User: The target is the N-terminal domain-containing protein of the bacteriophage lambda replication protein O type, from Gammaproteobacteria.

Target sequence: MARNRAKTKGRGGTPPFFQLTHRLLDLPAYIQLPHTAKSLLIDMARQYNGHNNGDICVTLKVMKKRGWTSNGTMWRALQALIAADLVMQTRQGGLNKCSLYAFTWLAINECGGKLDIAPTKGPPIPLHMHPSLNK

Starting minibinder: QHHNLNLEGLSVDELIRLARAYLDAGELDNASQVLFNAQNTAEEMEDKGADEDTLRRQFAAIKRANQLLKRKRAQ

Predicted complex (target, then binder):
């Protein structure tokens, strides 16, 4: 199958999807996540379209339609993802702009120049090089 | 371990002051939680049409506090 990961518009008429590989799901860092952090990862993944890694937001405004009701719970889930080296912040929010995040195992996209960091050619932390594998 | 803080009813300015107090005390996880809440609360006030000059000051303060937090965590 020649489909690219996580497209919002399928080639050949297939629906968009986000790929959760066994390599990701078998990482010790992933396995050890609290269930709320695994849930937050999925809801963040729903925003990914193949071109916007780095432009993912974690605000109640966006996340309440996904069932999130508490800043505290969301903050703890996000900290767990960051501590697990699966998510990193790519922009500090401010007036008229929210903080933005990226998945570390995917290349960081240009995102229209919004980010506080440069895009990357490959993932900042490829899954096969993830720090949790060295424990 | 991360603790739940009771931040109910605090204004954006109160949250900023609380985050600064936690930073001064070296309570970095508590500061992080308060700053996340402050950011989201300020964004809600922005959506409700709060005064732009007030929001500009508040977001700048939140940004400076987050920068300080990041520096303290790197030490």
């Amino acid at each position: 199958m020649a489909r690219n990961r996580a497209k919002t518009k399928g080639r050949g008429g297939t629906p968009p999807f986000f790929q959760l590989t066994h390599r990701l799901l078998d990482l010790p860092a992933y396995i050890q996540l609290p269930h709320t952090a695994k849930s937050l990862l999925i809801d963040m993944a729903r925003q990914y379209n193949g071109h916007n890694n780095g432009d993912i937001c974690v605000t109640l405004k966006v996340m309440k339609k996904r069932g999130w009701t508490s800043n505290g719970t969301m903050w703890r889930a996000l900290q767990a993802l960051i501590a697990a080296d699966l998510v990193m912040q790519t922009r500090q929010g401010g007036l008229n702009k929210c903080s933005l995040y990226a998945f570390t195992w995917l290349a960081i996209n240009e995102c229209g120049g919004k980010l506080d960091i440069a895009p990357t050619k490959g993932p900042p932390i490829p899954l096969h090089m993830h720090p949790s594998l060295n424990k | 371990q991360h603790h739940n803080l009771n931040l109910e009813g605090l204004s954006v300015d109160e949250l900023i002051r609380l985050a600064r107090a936690y930073l001064d005390a070296g309570e970095l996880d508590n500061a992080s939680q308060v700053l996340f809440n402050a950011q989201n609360t300020a964004e809600e006030m922005e959506d409700k049409g709060a005064d732009e000059d007030t929001l500009r000051r508040q977001f700048a303060a939140i940004k400076r506090a987050n920068q300080l937090l990041k520096r303290k965590r790197a030490q």

Nothing here is measured: all structures and effects on binding are computed.

The first variant changes the binder's Q to P at position 33 and L to W at position 55. Q33 rests against the target's W75, and L55 grazes its L95. Is the pair a predicted upgrade?

Model: No, a large predicted downgrade, so the starting design remains the parent, the design we build on. The model cannot place this variant reliably on the target. Proline may disrupt the binder's second helix and tryptophan may crowd its third, but their effects cannot be separated.

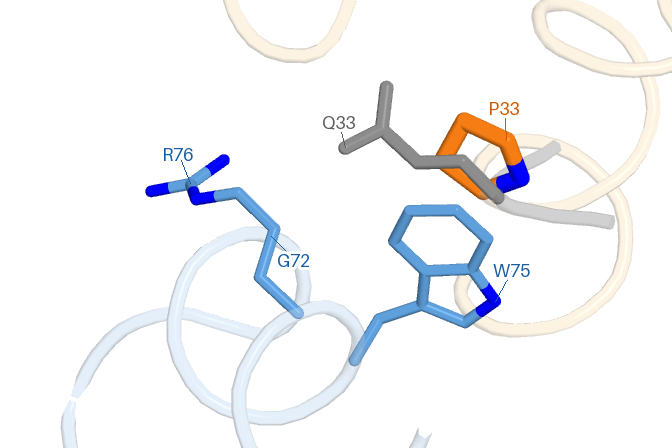
Q to P at binder position 33 near target G72, W75 and R76, with the old side chain gray, the new one orange and target residues blue. Only one of the repeated predictions is pictured each time, with dashes for its possible hydrogen bonds; the text counts only contacts that most of the models share.

User: Take N to Q at position 40, in the second helix, where N40 hydrogen-bonds to the target's N71. Might this variant be expected to bind more poorly?

Model: No; it should bind better, and it becomes the parent. Q40 keeps the bond to N71, meets target T59 and hydrogen-bonds to the backbone of L60, though binder D47 loses its close packing with target K61. The extra methylene probably lets the amide reach backbone that asparagine cannot.

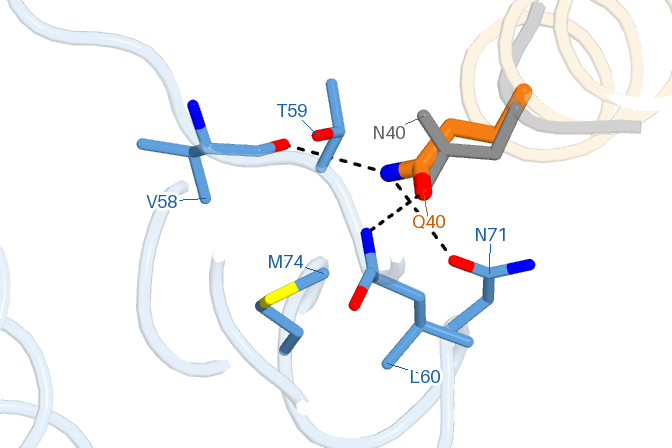
N to Q at position 40, with target T59, L60 and N71.

User: What about H to R at position 3? This loop residue only brushes the target's R76. Is the variant worth synthesizing for tighter binding?

Model: Probably not; predicted binding looks unchanged, and the parent stays. R3 is just as marginal a neighbor of R76, perhaps too loosely placed for the like charges to matter.

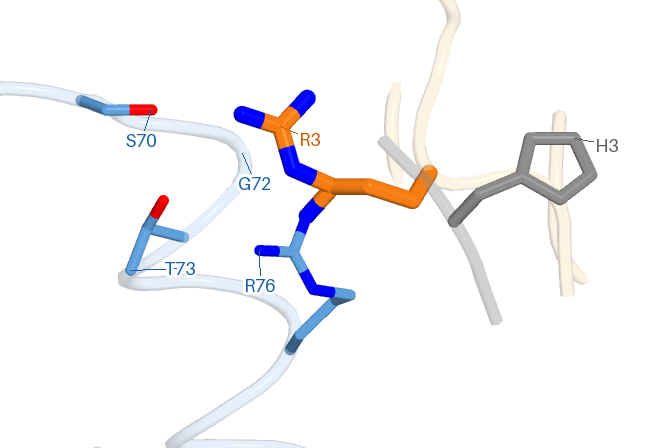
H to R at position 3, with target G72, T73 and R76.

User: Now E to V at position 46, in the second helix. E46 lies against target L95 and N96 and hydrogen-bonds to the N96 backbone. Is the variant predicted to bind less or more avidly than the parent?

Model: Less avidly, by the prediction, so E46 stays. Valine hardly reaches N96, and binder E52 and L55 lose contact with target L95. A short, nonpolar side chain cannot supply the hydrogen bond that seems to steady this target loop.

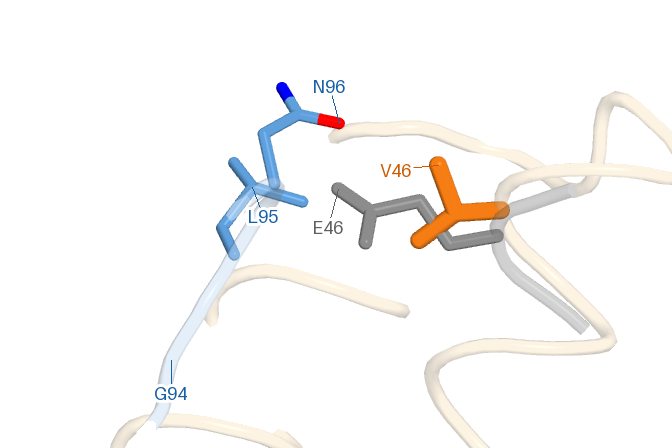
E to V at position 46, with target G94, L95 and N96.

User: Is Q to E at position 33, which leans on target W75, an upgrade?

Model: No, more of a sidegrade in the model, and it is not kept. E33 still leans on W75, and binder R56 gains contact with target L95. The similar shape of glutamate and glutamine seems to count for more here than charge.

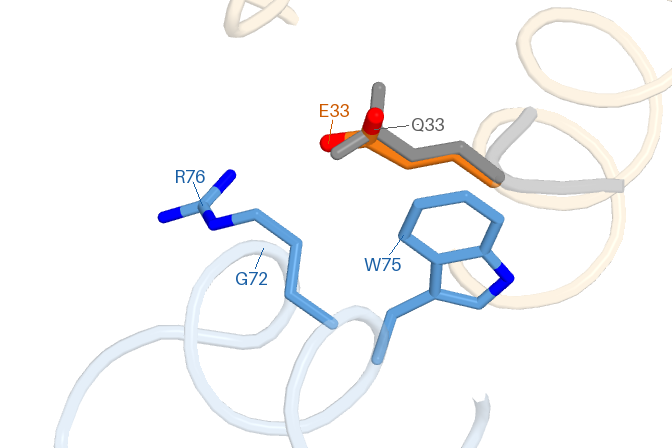
Q to E at position 33, with target G72, W75 and R76.

User: Consider Q to Y at position 33 with N to E at position 37. Q33 contacts target W75, while N37, a helical turn along, skims target N71. Might poorer binding be expected?

Model: No; this variant should bind better, and both edits enter the parent. Y33 covers target G72 as well as W75, E37 sits against N71 and hydrogen-bonds to it, and binder H3 gains contact with W75. The broader ring or the longer polar side chain could be responsible; this variant alone cannot say which.

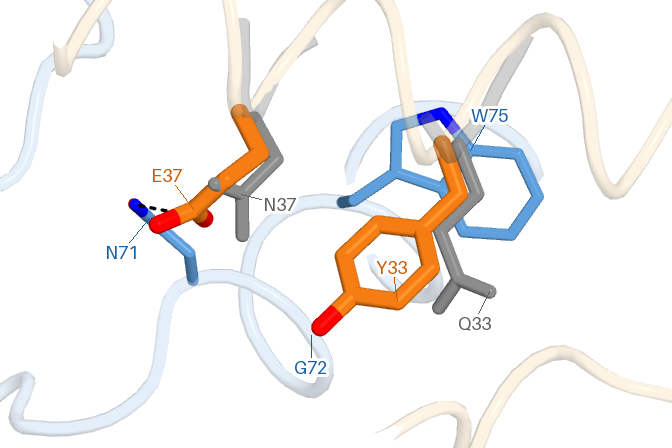
Q to Y at position 33 and N to E at position 37, with target N71, G72 and W75.

User: In the same helix, E43 rests on target C98. Is a variant with E to D at position 43 worth making?

Model: Yes, likely worth it: predicted binding improves, and D43 is carried forward. Aspartate itself only grazes target T59, K97 and C98. However, binder F36 now reaches target V58, and Q40 nestles against N71 and shifts its backbone hydrogen bond from target L60 to V58. Binder H3 and L55 lose contact with target R76 and L95, respectively. The shorter side chain may let its neighbors seat better.

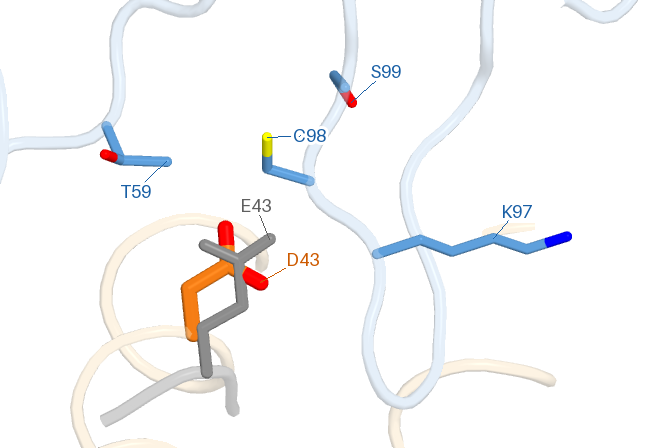
E to D at position 43, with target T59, K97 and C98.

User: Try E to Y at position 37, where E37 touches and hydrogen-bonds to target N71. Does the model have it binding less or more avidly?

Model: Far less avidly in the model, so E37 is retained. Y37 finds no stable partner, binder S32 loses a hydrogen bond to target W75, and F36 leaves target V58. A bulky ring apparently cannot replace the carboxylate at N71, and it may unsettle the nearby helix.

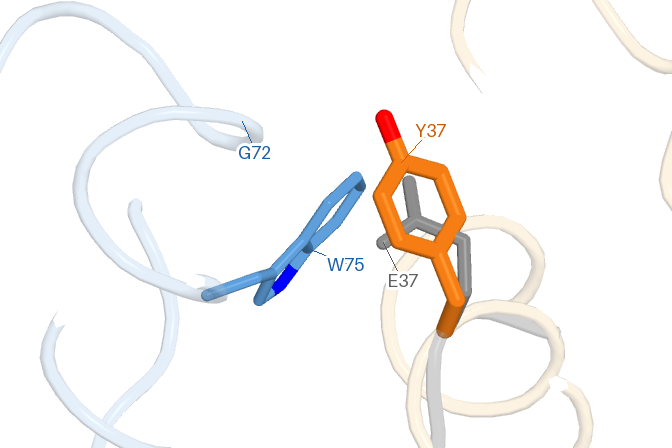
E to Y at position 37, with target G72 and W75 and the old binder superimposed on the new pose.

User: Binder F36 sits among target V58, N71, W75 and L78. Is F to Y at position 36 an upgrade?

Model: No, the prediction is a steep downgrade, and F36 stays. Y36 hydrogen-bonds to the V58 backbone and still meets N71 and W75, but loses the packing with V58 and L78. Binder Q40 also loses its bond to N71. The hydroxyl probably draws the ring out of a snug, largely hydrophobic site, at a cost the new bond does not repay.

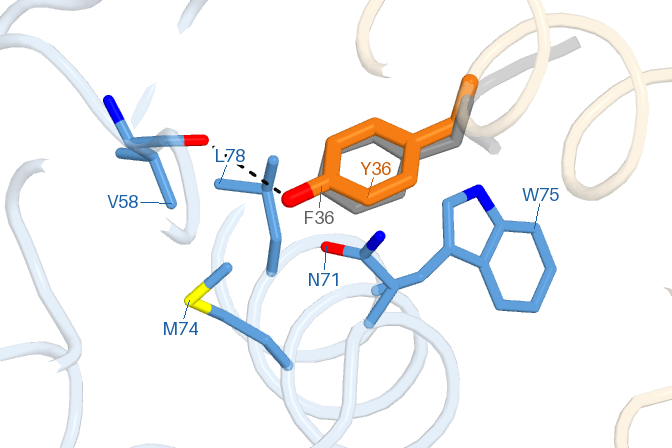
F to Y at position 36, with target V58, N71, W75 and L78.

User: Then comes Q to F at position 39, in the second helix. Q39 hydrogen-bonds to target Q92 and lies over G93. Might this one be expected to bind more poorly?

Model: Yes, much poorer binding is expected, so the edit is dropped. F39 spreads over target G93, G94 and C98 but cannot hydrogen-bond to Q92. Binder Q40 regains its bond to the target's L60 backbone, while F36 loses target V58 and E46 loses L95. The ring likely trades away a useful polar anchor and displaces its neighbors.

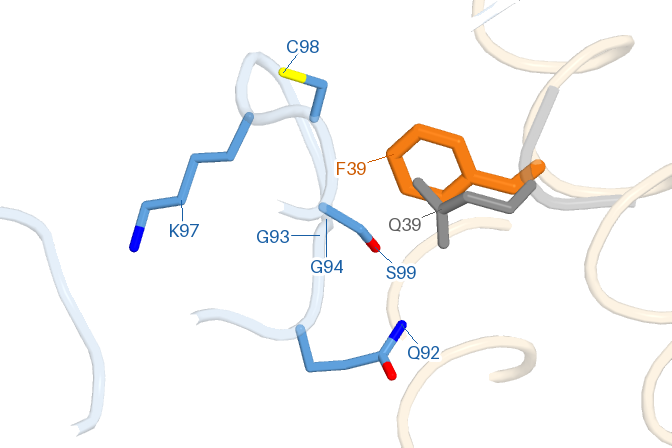
Q to F at position 39, with target Q92, G93, G94 and C98.

User: In the third helix, F59 presses against target G94 and L95. Is F to Y at position 59 worth synthesizing?

Model: No, it is predicted to bind much worse, and the parent is unchanged. Y59 touches the same residues, and binder L55 even regains target L95, so the contacts do not explain the drop. One possibility is that the hydroxyl is buried without a partner.

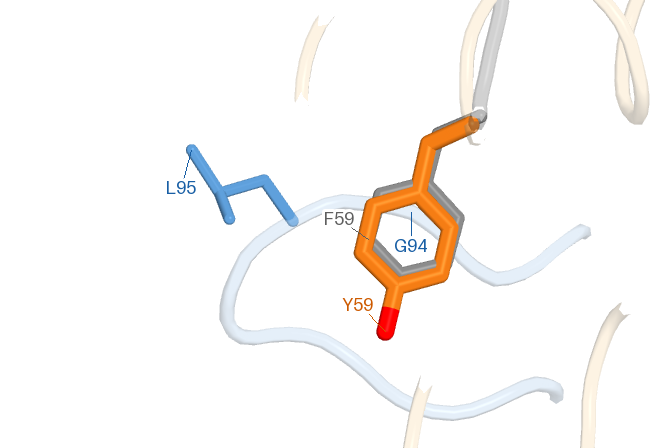
F to Y at position 59, with target G94 and L95.

User: What of E to Q at position 46? E46 still contacts target L95 and N96 and bonds to the N96 backbone. Is predicted binding less or more avid?

Model: About equally avid, as modelled, so the parent keeps E46. Glutamine reproduces both the packing and the hydrogen bond. Taken with the valine result, this suggests that reach and a polar tip matter here, while charge is dispensable.

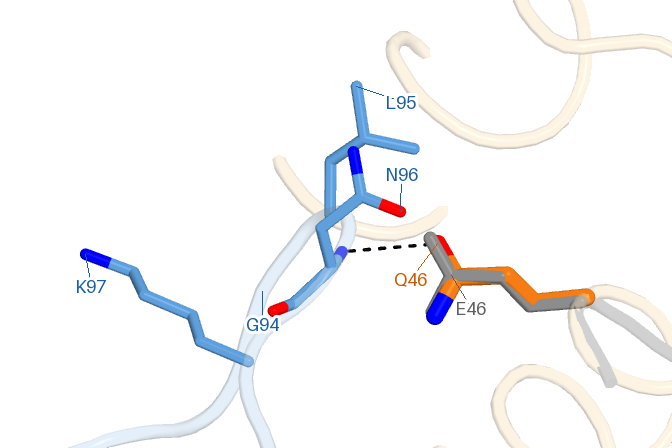
E to Q at position 46, with target L95, N96 and K97.

User: This variant pairs E to M at position 37 with E to V at position 46. The glutamates hydrogen-bond to target N71 and the N96 backbone, respectively. Is it an upgrade?

Model: No, a major predicted downgrade, and neither edit is kept. M37 touches N71 without a hydrogen bond, and V46 only skims target L95 and N96. Binder S32 loses packing and a hydrogen bond at target W75, and F36 loses V58. Valine was already unfavorable alone, so methionine's share is uncertain, but removing both polar anchors plausibly loosens the helix's hold.

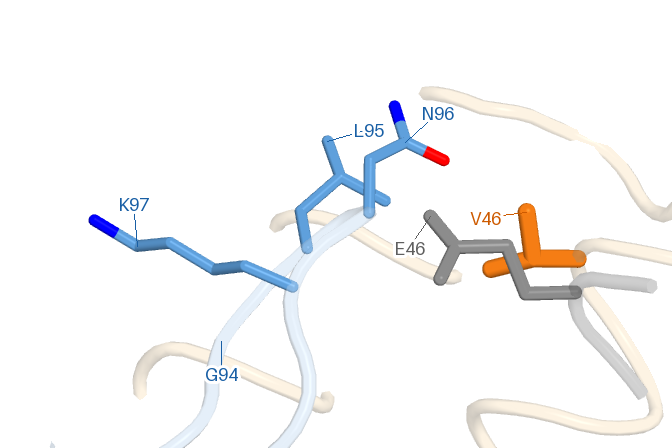
E to V at position 46, with target G94, L95 and N96.

User: Suppose we combine D to Y at position 47 with F to L at position 59. D47 forms a salt bridge with target K61, and F59 covers target G94 and L95. Might weaker binding be expected?

Model: Yes, weaker binding is expected, and the parent stands. Y47 lies along K61 without the charge pairing, while L59 still meets G94 and L95 with a smaller surface. Either change could account for the decline.

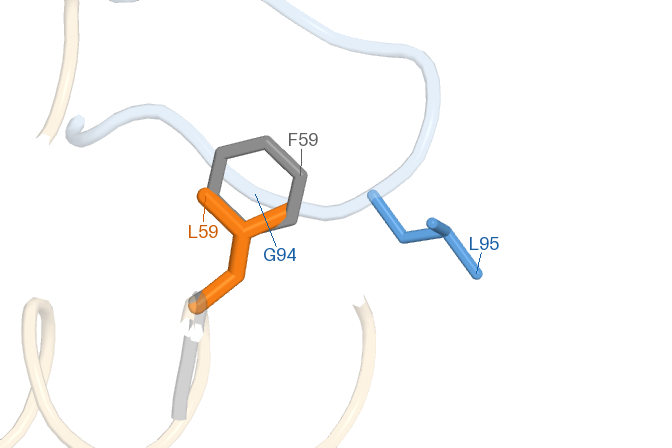
F to L at position 59, with target G94 and L95.

User: How about Y to F at position 33 with Q to N at position 40? Y33 contacts target G72 and W75; Q40 touches target T59 and hydrogen-bonds to N71 and the V58 backbone. Is this worth making?

Model: No, it is predicted to bind far worse, so both edits are set aside. F33 keeps the tyrosine's contacts, but N40 merely touches N71, with its hydrogen bonds gone, and binder F36 loses target V58. Shortening position 40 is the likelier cause, given the earlier gain from glutamine, though this pair does not isolate it.

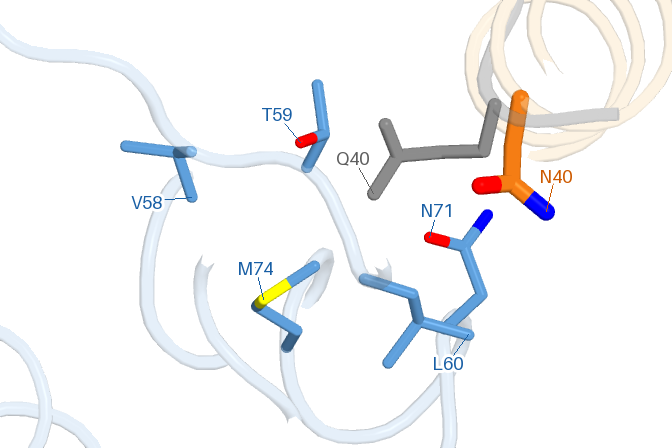
Q to N at position 40, with target V58, T59 and N71.

User: Take Y to Q at position 33 alone, restoring the starting residue where the ring covers target G72 and W75. Is the variant predicted to bind less or more avidly than the parent?

Model: More avidly, according to the model, and it becomes the parent. Q33 keeps W75 and gives up G72, so the contacts offer no clear reason for the gain. The result does suggest that E37 drove the earlier joint improvement, although position 43 has also changed since then.

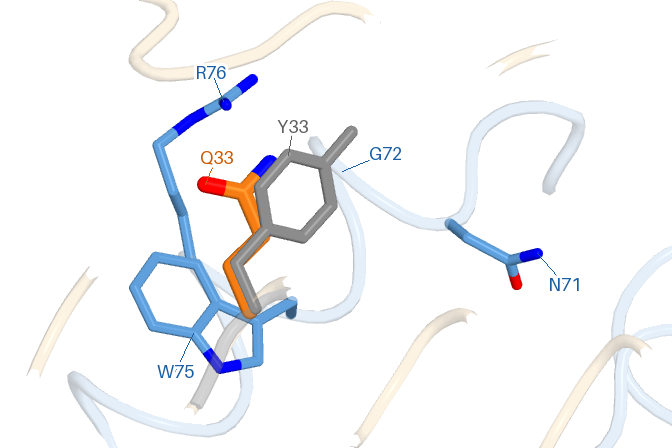
Y to Q at position 33, with target G72 and W75.

User: In the binder's opening loop, try N to D at position 4 with E to A at position 8. N4 brushes target R76, and E8 has no lasting contact with the target. Is that an upgrade?

Model: No, more of a predicted sidegrade, and neither is adopted. D4 forms a salt bridge with R76 and touches target G72, while A8 stays clear of the target. An exposed ion pair on a flexible loop may add little, though the edits are not tested separately.

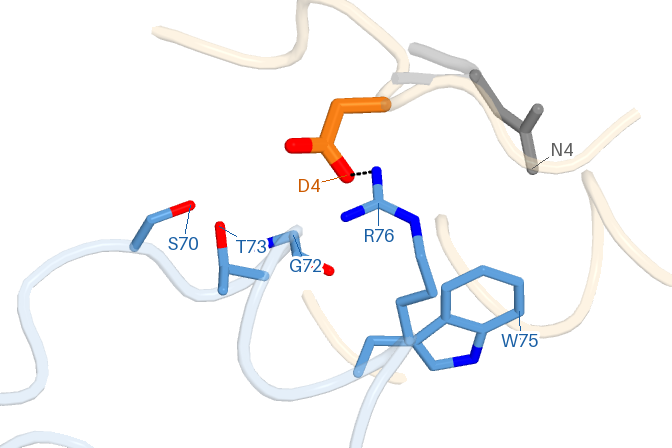
N to D at position 4, with target G72 and R76.

User: In the second helix, D29 makes only glancing contact with target W75. Might D to E at position 29 be expected to weaken binding?

Model: No; binding should be similar, and D29 stays. The longer glutamate also just grazes W75, which suggests this position lies at the rim of the interface.

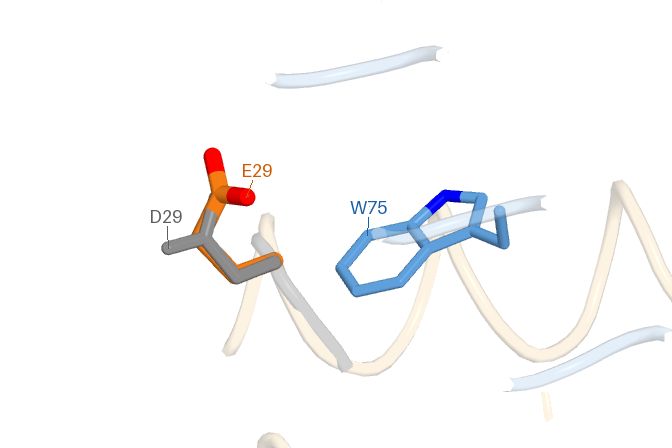
D to E at position 29, with target W75.

User: Which design is best overall, and what does this target want from a binder?

Model: The best carries N to E at position 37, N to Q at position 40 and E to D at position 43. It is predicted to bind far better than the starting design, with a confidently modelled interface.

Final sequence: QHHNLNLEGLSVDELIRLARAYLDAGELDNASQVLFEAQQTADEMEDKGADEDTLRRQFAAIKRANQLLKRKRAQ

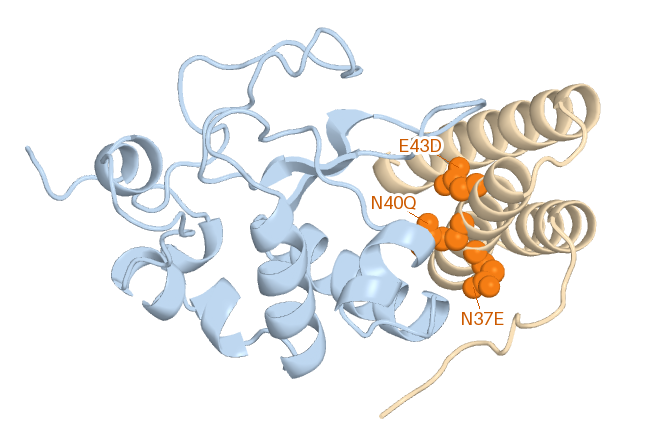
The whole final complex, with the target pale blue, the binder pale orange and side chains that differ from the start as orange spheres.

The predictions favor a second helix with phenylalanine at position 36, set against target V58, N71, W75 and L78, and flanked by S32 and Q33 on W75. Around it they favor long polar side chains: E37 bonding to target N71, Q39 to Q92, Q40 to N71 and the V58 backbone, and glutamate or glutamine at 46 to the N96 backbone. Position 43 does better with the shorter aspartate. In the third helix, the favored F59 covers target G94 and L95, with binder E52 and R56 alongside L95, and K63 and N66 beside Q92, though those supporting positions are untested.

The predictions argue against tyrosine in place of F36 or F59, aromatic rings at 37 or 39, and valine at 46. Proline at 33, asparagine at 40 and losing the acid at 47 also look risky, with less direct evidence. Edits at the rim change little, and an added contact is no gain in itself, especially when it displaces the hydrophobic packing or the hydrogen bonds around it.